Designing an antibody Fv against a DUF7768 protein

The target is a DUF7768 domain-containing protein from Lachnospiraceae: MLSGKKAYICSPLSAPEAREIHHNMYMARLYMGQMQLLYNCRAFAAHAYLPWMLDDSIPEERETALRIGLELMDLCSVLIICGRRVSSGMKGEIKEAFSRNMDVYWYDSEERPSELTAVQSWREEWDAL

The starting Fv, its heavy (HC) and light (LC) chains each numbered sequentially: VH: QVQLLESGAVLARPGTSVKISCKASGFTSTNGIHHWVKQRPGQGLEWIGGNLQNPGLTMYDPKFQGRVTITADTSTSTVFMELSSLRSEDTAVYYCARPGEGLELYWGQGTLVTVSS VL: DIQMTQSPSSLSASVGDRVTITCKASQDIIRYLSWYQQKPEKAPKSLIYYAKYLEDGVPSRFSGSGSGTDYTLTISSLQPEDFATYYCLQEDVFSLTFGGGTKVEIK

Co-folded model of the target and the binder:
């Protein structure tokens, strides 16, 4: 159960086109709201906002964005994988969550719209990402 | 080809109810909020409410709370809006709208509801 | 609740004029703002998303700018097909807020 817990939203961000990146930022905001409304869970997605504040093409700003993500994850006990598939960009966050012994769930609103699926361990198909 | 197809025009009496539909086709995802928007003749656009199909979360503008019911049928990709206790100021075109993958809203053709005594 | 104040409510212009329309938000909306064009008896059409990005097929004479609370739509050289009503739209997490609209009329 997630009620009263802090959750890190792990969902896509990077994409070839700006339009796709902006869509991913929008979806991250929706996922945060869904976790609060469905599960009374305080959910956090820094990638919903950080691209407006920090420019990934500037190395120091990219390093700052990554550090903020890790610090936010340290405040959370749960990581929620959101979406139908894990992207290569999400891989590092999921690996970090397991190394921190966080509870990991999968939220696939397309196939299982009202369910969180517990993810007990790393999946081999993610190695190829 | 993404498309939102609304039900046809309605003539209604004051104090009755109307239920209009919006059928989505060509969208690759159910993610995103299906919105309903009101436009009185010669007036601006006004948000009524919306539905996020997972898990059927519905939101309403406070101005419409209590008179509007938004529902969805995911098996037919259709969203409905029912407006009750109709008044003359409810005469308007009602649009459904939802985001595609590029953040732009796709709009239905509009449903004219005429409330006359 | 976020409120959008769009100005002017109407304007008269000639073909070739530069037209500027503004929207002010009651609080920072971090560029989650779009611009729509609506012609009589038609549904609104998306022009600009995320404050400044043109939708596919939108002529380059349209541009958007702004951040924080102040946003601007500019038509650099008005064409006959641009006489319409323009709306800004703020998307919040689960809701929409429209500006009051700007009717652009032929002088």
């Amino acid at each position: 159960m997630l009620s009263g817990k802090k959750a890190y939203i792990c969902s896509p961000l990077s994409a070839p086109e700006a339009r796709e990146i902006h869509h991913n930022m929008y979806m991250a905001r929706l996922y945060m709201g869904q976790m609060q409304l469905l599960y009374n869970c305080r959910a956090f997605a820094a990638h919903a906002y950080l691209p407006w504040m920090l420019d990934d093409s500037i190395p120091e700003e990219r390093e700052t964005a990554l550090r903020i993500g890790l610090e936010l994850m340290d405040l959370c006990s749960v990581l929620i994988i959101c979406g139908r598939r894990v992207s290569s960009g999400m891989k590092g966050e999921i690996k970090e969550a397991f190394s921190r012994n966080m509870d990991v769930y999968w939220y696939d609103s397309e196939e299982r719209p009202s369910e969180l699926t517990a993810v007990q361990s790393w999946r081999e198909e993610w190695d190829a990402l | 080809q993404v498309q939102l197809l609304e039900s046809g025009a309605v003539l209604a009496r004051p104090g009755t109810s109307v239920k209009i539909s919006c059928k989505a086709s060509g969208f690759t995802s159910t993610n995103g909020i299906h919105h309903w928007v009101k436009q009185r003749p010669g007036q601006g656009l006004e948000w009524i409410g919306g539905n996020l199909q997972n898990p059927g979360l519905t939101m309403y503008d406070p101005k419409f709370q209590g008179r509007v019911t938004i529902t969805a049928d995911t098996s037919t990709s259709t969203v409905f809006m029912e407006l009750s206790s109709l008044r003359s100021e409810d005469t308007a075109v009602y649009y459904c709208a939802r985001p595609g993958e590029g953040l732009e809203l796709y709009w239905g053709q509009g449903t004219l509801v005429t409330v006359s005594s | 609740d976020i409120q959008m104040t769009q100005s002017p409510s109407s304007l008269s212009a000639s073909v070739g004029d530069r037209v500027t329309i503004t929207c002010k938000a009651s609080q920072d909306i971090i560029r989650y703002l779009s611009w729509y064009q609506q012609k009589p008896e038609k549904a609104p059409k998306s022009l600009i998303y995320y404050a400044k990005y043109l939708e596919d097929g939108v002529p380059s004479r349209f541009s958007g700018s702004g951040s924080g609370t102040d946003y601007t739509l500019t038509i650099s050289s008005l064409q006959p097909e641009d006489f319409a009503t323009y709306y800004c739209l703020q998307e919040d997490v689960f809701s929409l807020t429209f500006g009051g609209g700007t009717k652009v009329e032929i002088k």

All structures and binding effects here are computed predictions, not experimental measurements.

Variant 1. What does LC Asp56→Arg do, where the aspartate grazes target Arg19?

Result: The substitution is predicted to be harmless but no help, so the starting design remains the incumbent, the best so far. The arginine finds no lasting contact, suggesting that this position is peripheral.

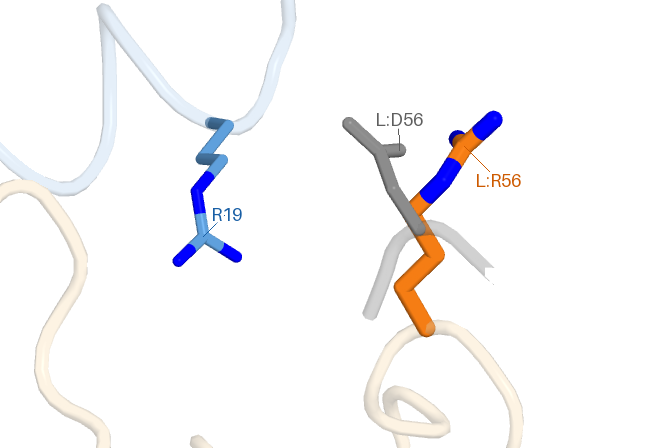
LC Asp56→Arg near target Arg19, with the old side chain gray, the new one orange and the target blue. These views use one predicted model apiece and draw its polar contacts as dashes; the text counts only contacts that most of the models share.

Variant 2. HC Asn54 lies against target Pro113 and hydrogen-bonds through its backbone to Gln34. What follows from HC Asn54→Ser?

Result: Predicted binding is about the same, and the incumbent stays. Serine keeps those contacts and adds hydrogen bonds to target Tyr107 and the Pro113 backbone, which may only repay the cost of displacing water.

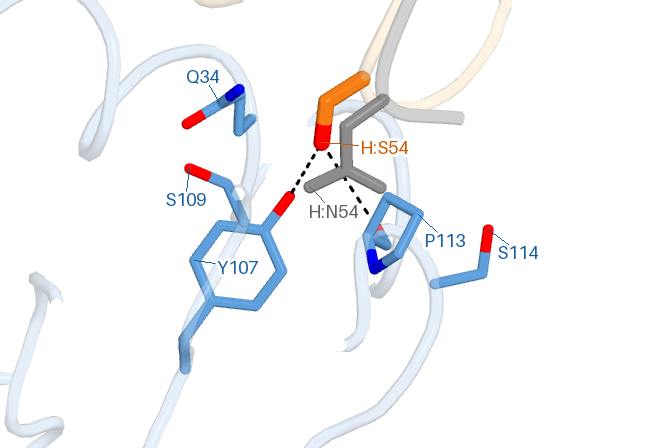
HC Asn54→Ser with target Gln34, Tyr107 and Pro113.

Variant 3. How does HC Asn54→His / LC Ile30→Ser / LC Asp56→Glu fare? These residues touch target Gln34 and Pro113, Tyr49, and faintly Arg19, respectively.

Result: It is expected to be a weaker binder and is dropped. No reliable bound arrangement emerges, so contacts cannot identify the cause.

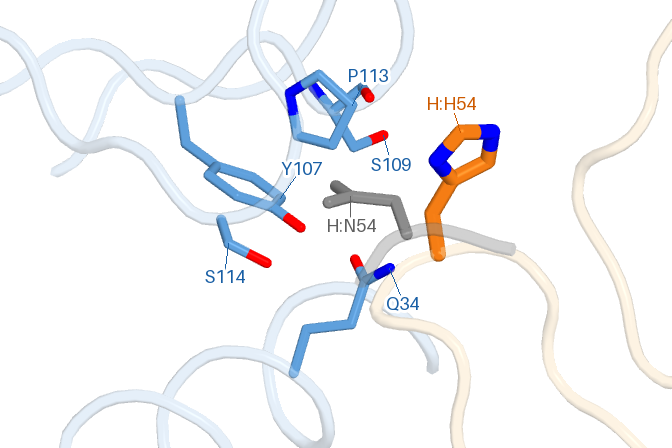
HC Asn54→His with target Gln34, Tyr107 and Pro113.

Variant 4. Framework residue LC Tyr49 rests against target Arg19. What happens with LC Tyr49→Thr?

Result: The predicted effect is positive, making this the incumbent. Threonine has no persistent target contact, but LC Tyr53 now meets target Arg19 and the HC Ile33 backbone bonds to target Tyr26, while HC Glu101 loses its backbone bond to target His23. The gain may come from the surrounding interface resettling.

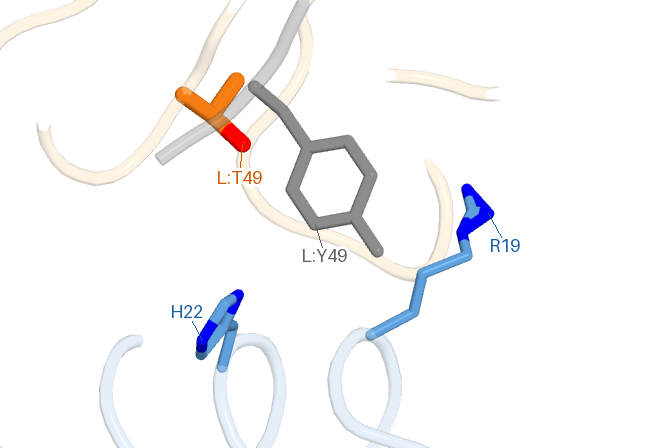
LC Tyr49→Thr beside target Arg19 and His22.

Variant 5. What about HC Pro55→Trp / HC Leu103→Val / LC Ile30→Trp? On the target, the proline touches Leu38, Pro113 and Ser114, the leucine His22 and Tyr26, and the isoleucine Tyr49 and Trp52.

Result: The combination is predicted to weaken binding and is set aside. HC Trp55 hydrogen-bonds to target Tyr107 and Ser114, but HC Val103 misses target His22, LC Trp30 trades target Trp52 for Met53, and HC Leu52 leaves target Leu30. These losses may outweigh the additions.

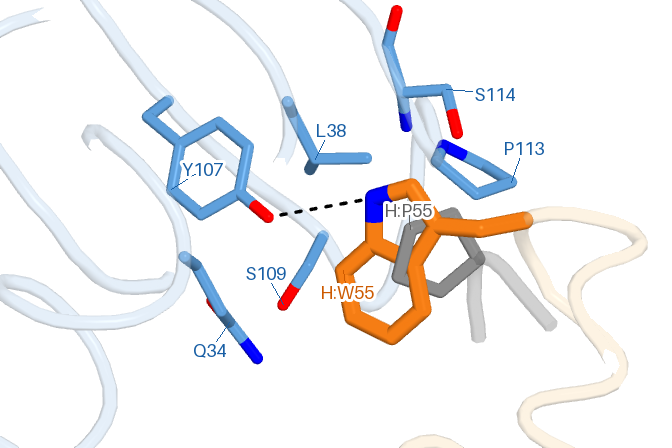
HC Pro55→Trp with target Leu38, Tyr107 and Ser114.

Variant 6. Does HC Pro55→Asn alter binding at that same patch of target Leu38, Pro113 and Ser114?

Result: This variant is predicted to bind more tightly and becomes the incumbent. Asparagine hydrogen-bonds to target Gln34 and Tyr107, and HC Leu57 also reaches that glutamine. Either the new contacts or freeing the loop from proline's rigid ring could be responsible.

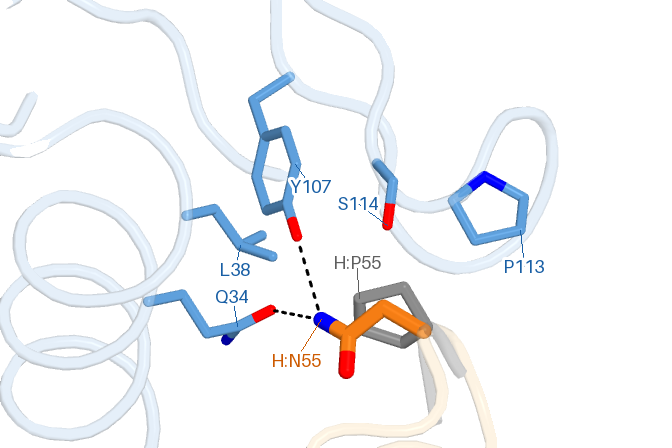
HC Pro55→Asn with target Gln34, Leu38 and Tyr107.

Variant 7. HC Gly102 brushes target Arg19 and His23. What does HC Gly102→Ser bring?

Result: It is predicted to be harmful, so glycine stays. Serine only skims target His23, and the binder shifts, taking HC Ile33 and HC Leu52 off target Leu30. The loop may need glycine's small size or flexibility.

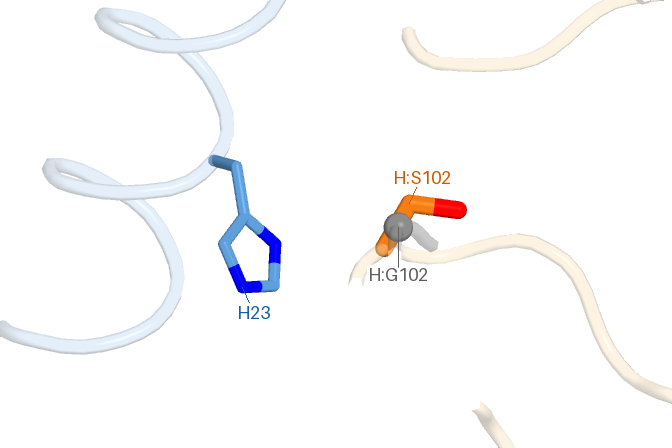
HC Gly102→Ser near target His23, with the old binder overlaid on the new pose.

Variant 8. What comes of HC Ser29→Arg, where the serine hydrogen-bonds to target Glu110?

Result: The variant is expected to be a far weaker binder and is discarded. Its placement is too uncertain to assign contacts. Although arginine complements glutamate in charge, it may be too long for this site.

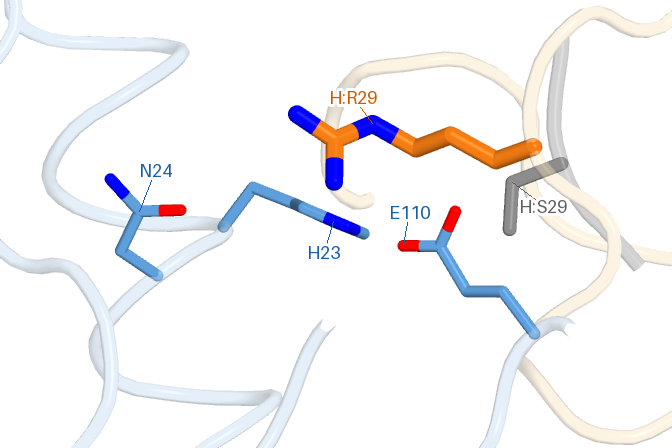
HC Ser29→Arg with target His23, Asn24 and Glu110.

Variant 9. HC Leu52 nestles against target Leu30 and Gln34. How does HC Leu52→Val compare?

Result: The predicted effect is negative, and leucine is retained. Valine loses target Leu30 and scarcely reaches Gln34, so it is probably too short.

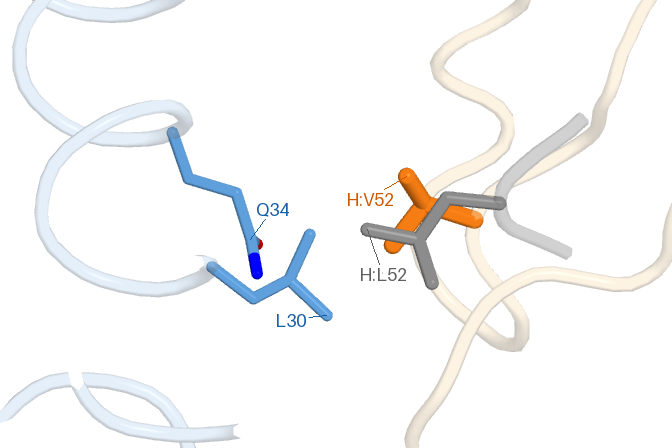
HC Leu52→Val beside target Leu30 and Gln34.

Variant 10. What does HC Asn55→Ala / HC Leu103→Met / LC Ile30→Leu do? On the target, the asparagine bonds to Gln34 and Tyr107, the leucine touches His22 and Tyr26, and the isoleucine meets Tyr49 and Trp52.

Result: Together they are predicted to strengthen binding, and all are carried forward. HC Ala55 sits against target Gln34, HC Met103 against target His22 and Met25, and LC Leu30 against target Tyr49. HC Thr30 gains a hydrogen bond to target Arg112, while LC Glu91 loses its salt bridge to target Arg29. A better nonpolar fit is plausible, but no single substitution can be credited.

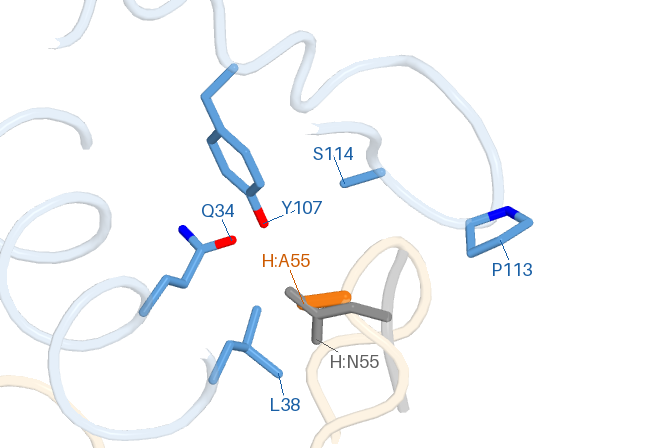
HC Asn55→Ala with target Gln34, Leu38 and Tyr107.

Variant 11. HC Asn54 now hydrogen-bonds to target Ser109, Arg112 and Ser114, HC Gly102 skims target Arg19 and His23, and LC Thr49 grazes target His22. How does HC Asn54→Thr / HC Gly102→Asp / LC Thr49→Tyr fare?

Result: It is predicted to bind far more weakly, so the incumbent stands. HC Thr54 keeps a backbone bond to target Ser114, but it and HC Thr30 lose target Arg112. LC Tyr49 leans on target Arg19 and His22, which HC Asp102 hardly reaches. Given variant 7, replacing the glycine is a reasonable suspect.

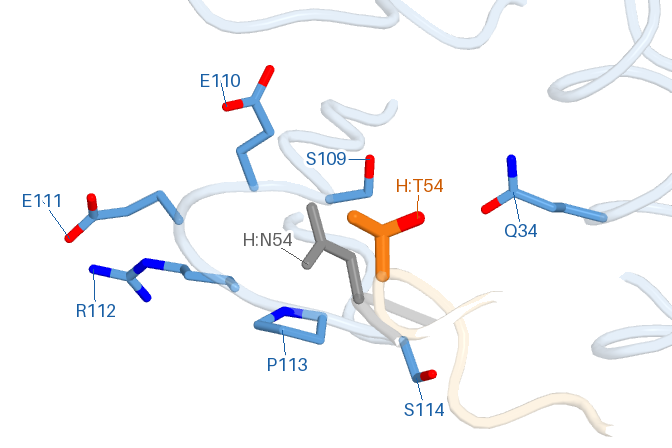
HC Asn54→Thr with target Ser109, Arg112 and Ser114.

Variant 12. What follows from HC Leu57→Lys / HC Glu101→Tyr / HC Met103→Leu? On the target, the leucine covers Leu37 and Leu38, the glutamate brushes Arg19 and His23, and the methionine meets His22 and Met25.

Result: This set is predicted to be harmful and is not kept. HC Lys57 still touches the target leucines, HC Tyr101 lies along target Arg19, Glu20 and His23, and HC Leu103 moves to target Tyr26. Placing a charge on a hydrophobic patch, or losing methionine's fit, may be the cost.

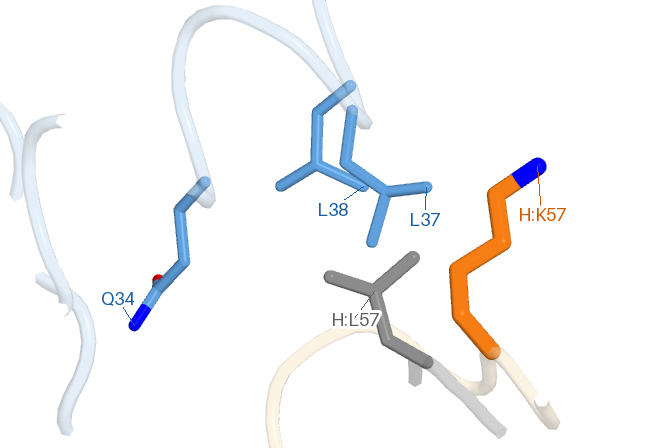
HC Leu57→Lys with target Gln34, Leu37 and Leu38.

Variant 13. What about HC Asn54→Thr / LC Thr49→Tyr / LC Glu91→Asp? On the target, the asparagine bonds to Ser109, Arg112 and Ser114, the threonine grazes His22, and the glutamate's backbone bonds to Arg29.

Result: The variant is expected to be a stronger binder and takes over as the incumbent. HC Thr54 lies against target Ser109 and Glu110, LC Tyr49 hydrogen-bonds to target His22, and LC Asp91 only brushes target Tyr26 and Arg29. HC Thr30 and HC Asn31 gain hydrogen bonds to target Glu110 and Tyr31, respectively, which may contribute. The contrast with variant 11 adds suspicion on HC Asp102, though LC Asp91 could also explain the difference.

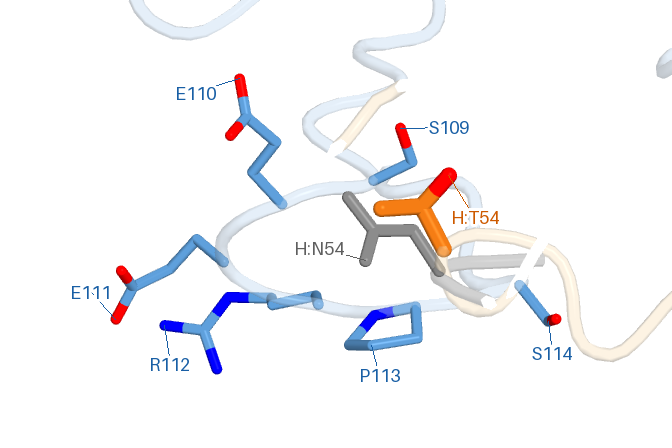
HC Asn54→Thr with target Ser109, Glu110 and Ser114.

Variant 14. How does HC Leu57→Ile / LC Tyr53→Asn / LC Asp92→Asn compare? On the target, the leucine covers Leu37 and Leu38, the tyrosine contacts His22 and Trp52, and the aspartate skims Arg29.

Result: It is predicted to bind more weakly, leaving the incumbent in place. HC Ile57 adds target Gln34 and LC Asn92 still skims target Arg29, but LC Asn53 merely grazes target Ala18. Lost aromatic contact is a likely cause, as is the loss of bonds between HC Thr30 and target Glu110.

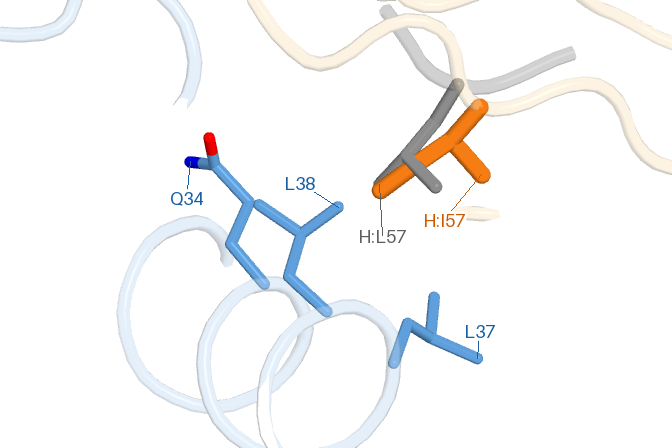
HC Leu57→Ile with target Gln34, Leu37 and Leu38.

The best design is variant 13, predicted to bind far more tightly than the start, with a confidently modelled interface. It carries HC Asn54→Thr / HC Pro55→Ala / HC Leu103→Met / LC Ile30→Leu / LC Glu91→Asp, with LC Tyr49 restored: VH: QVQLLESGAVLARPGTSVKISCKASGFTSTNGIHHWVKQRPGQGLEWIGGNLQTAGLTMYDPKFQGRVTITADTSTSTVFMELSSLRSEDTAVYYCARPGEGMELYWGQGTLVTVSS VL: DIQMTQSPSSLSASVGDRVTITCKASQDILRYLSWYQQKPEKAPKSLIYYAKYLEDGVPSRFSGSGSGTDYTLTISSLQPEDFATYYCLQDDVFSLTFGGGTKVEIK

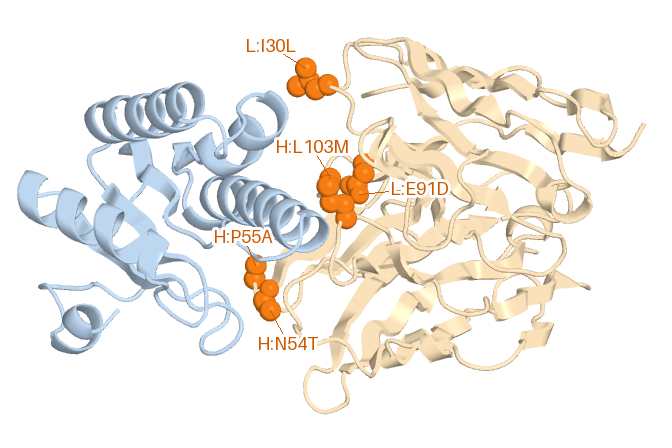
The final complex, target pale blue and binder pale orange, with side chains that differ from the start as orange spheres.

Against this target, the predictions favor nonpolar side chains with enough reach over its helical Leu30, Leu37 and Leu38, supplied by HC Ile33, HC Leu52, HC Leu57, LC Val93 and LC Phe94. Target His22 and Trp52 suit flexible HC Met103 and the LC tyrosines at 32, 50 and 53, while LC 49 takes threonine or tyrosine depending on context. Target Arg19 pairs with acidic HC Glu104 and LC Glu55. The target loop from Ser109 to Ser114 suits compact polar residues at HC 29 to 31 and HC 54, with alanine or asparagine at HC 55.

The predictions argue against arginine at HC 29, shortening HC Leu52 and replacing HC Gly102. Less certainly, because these came in combinations, they also disfavor tryptophan at HC 55, lysine at HC 57 and removing the ring of LC Tyr53.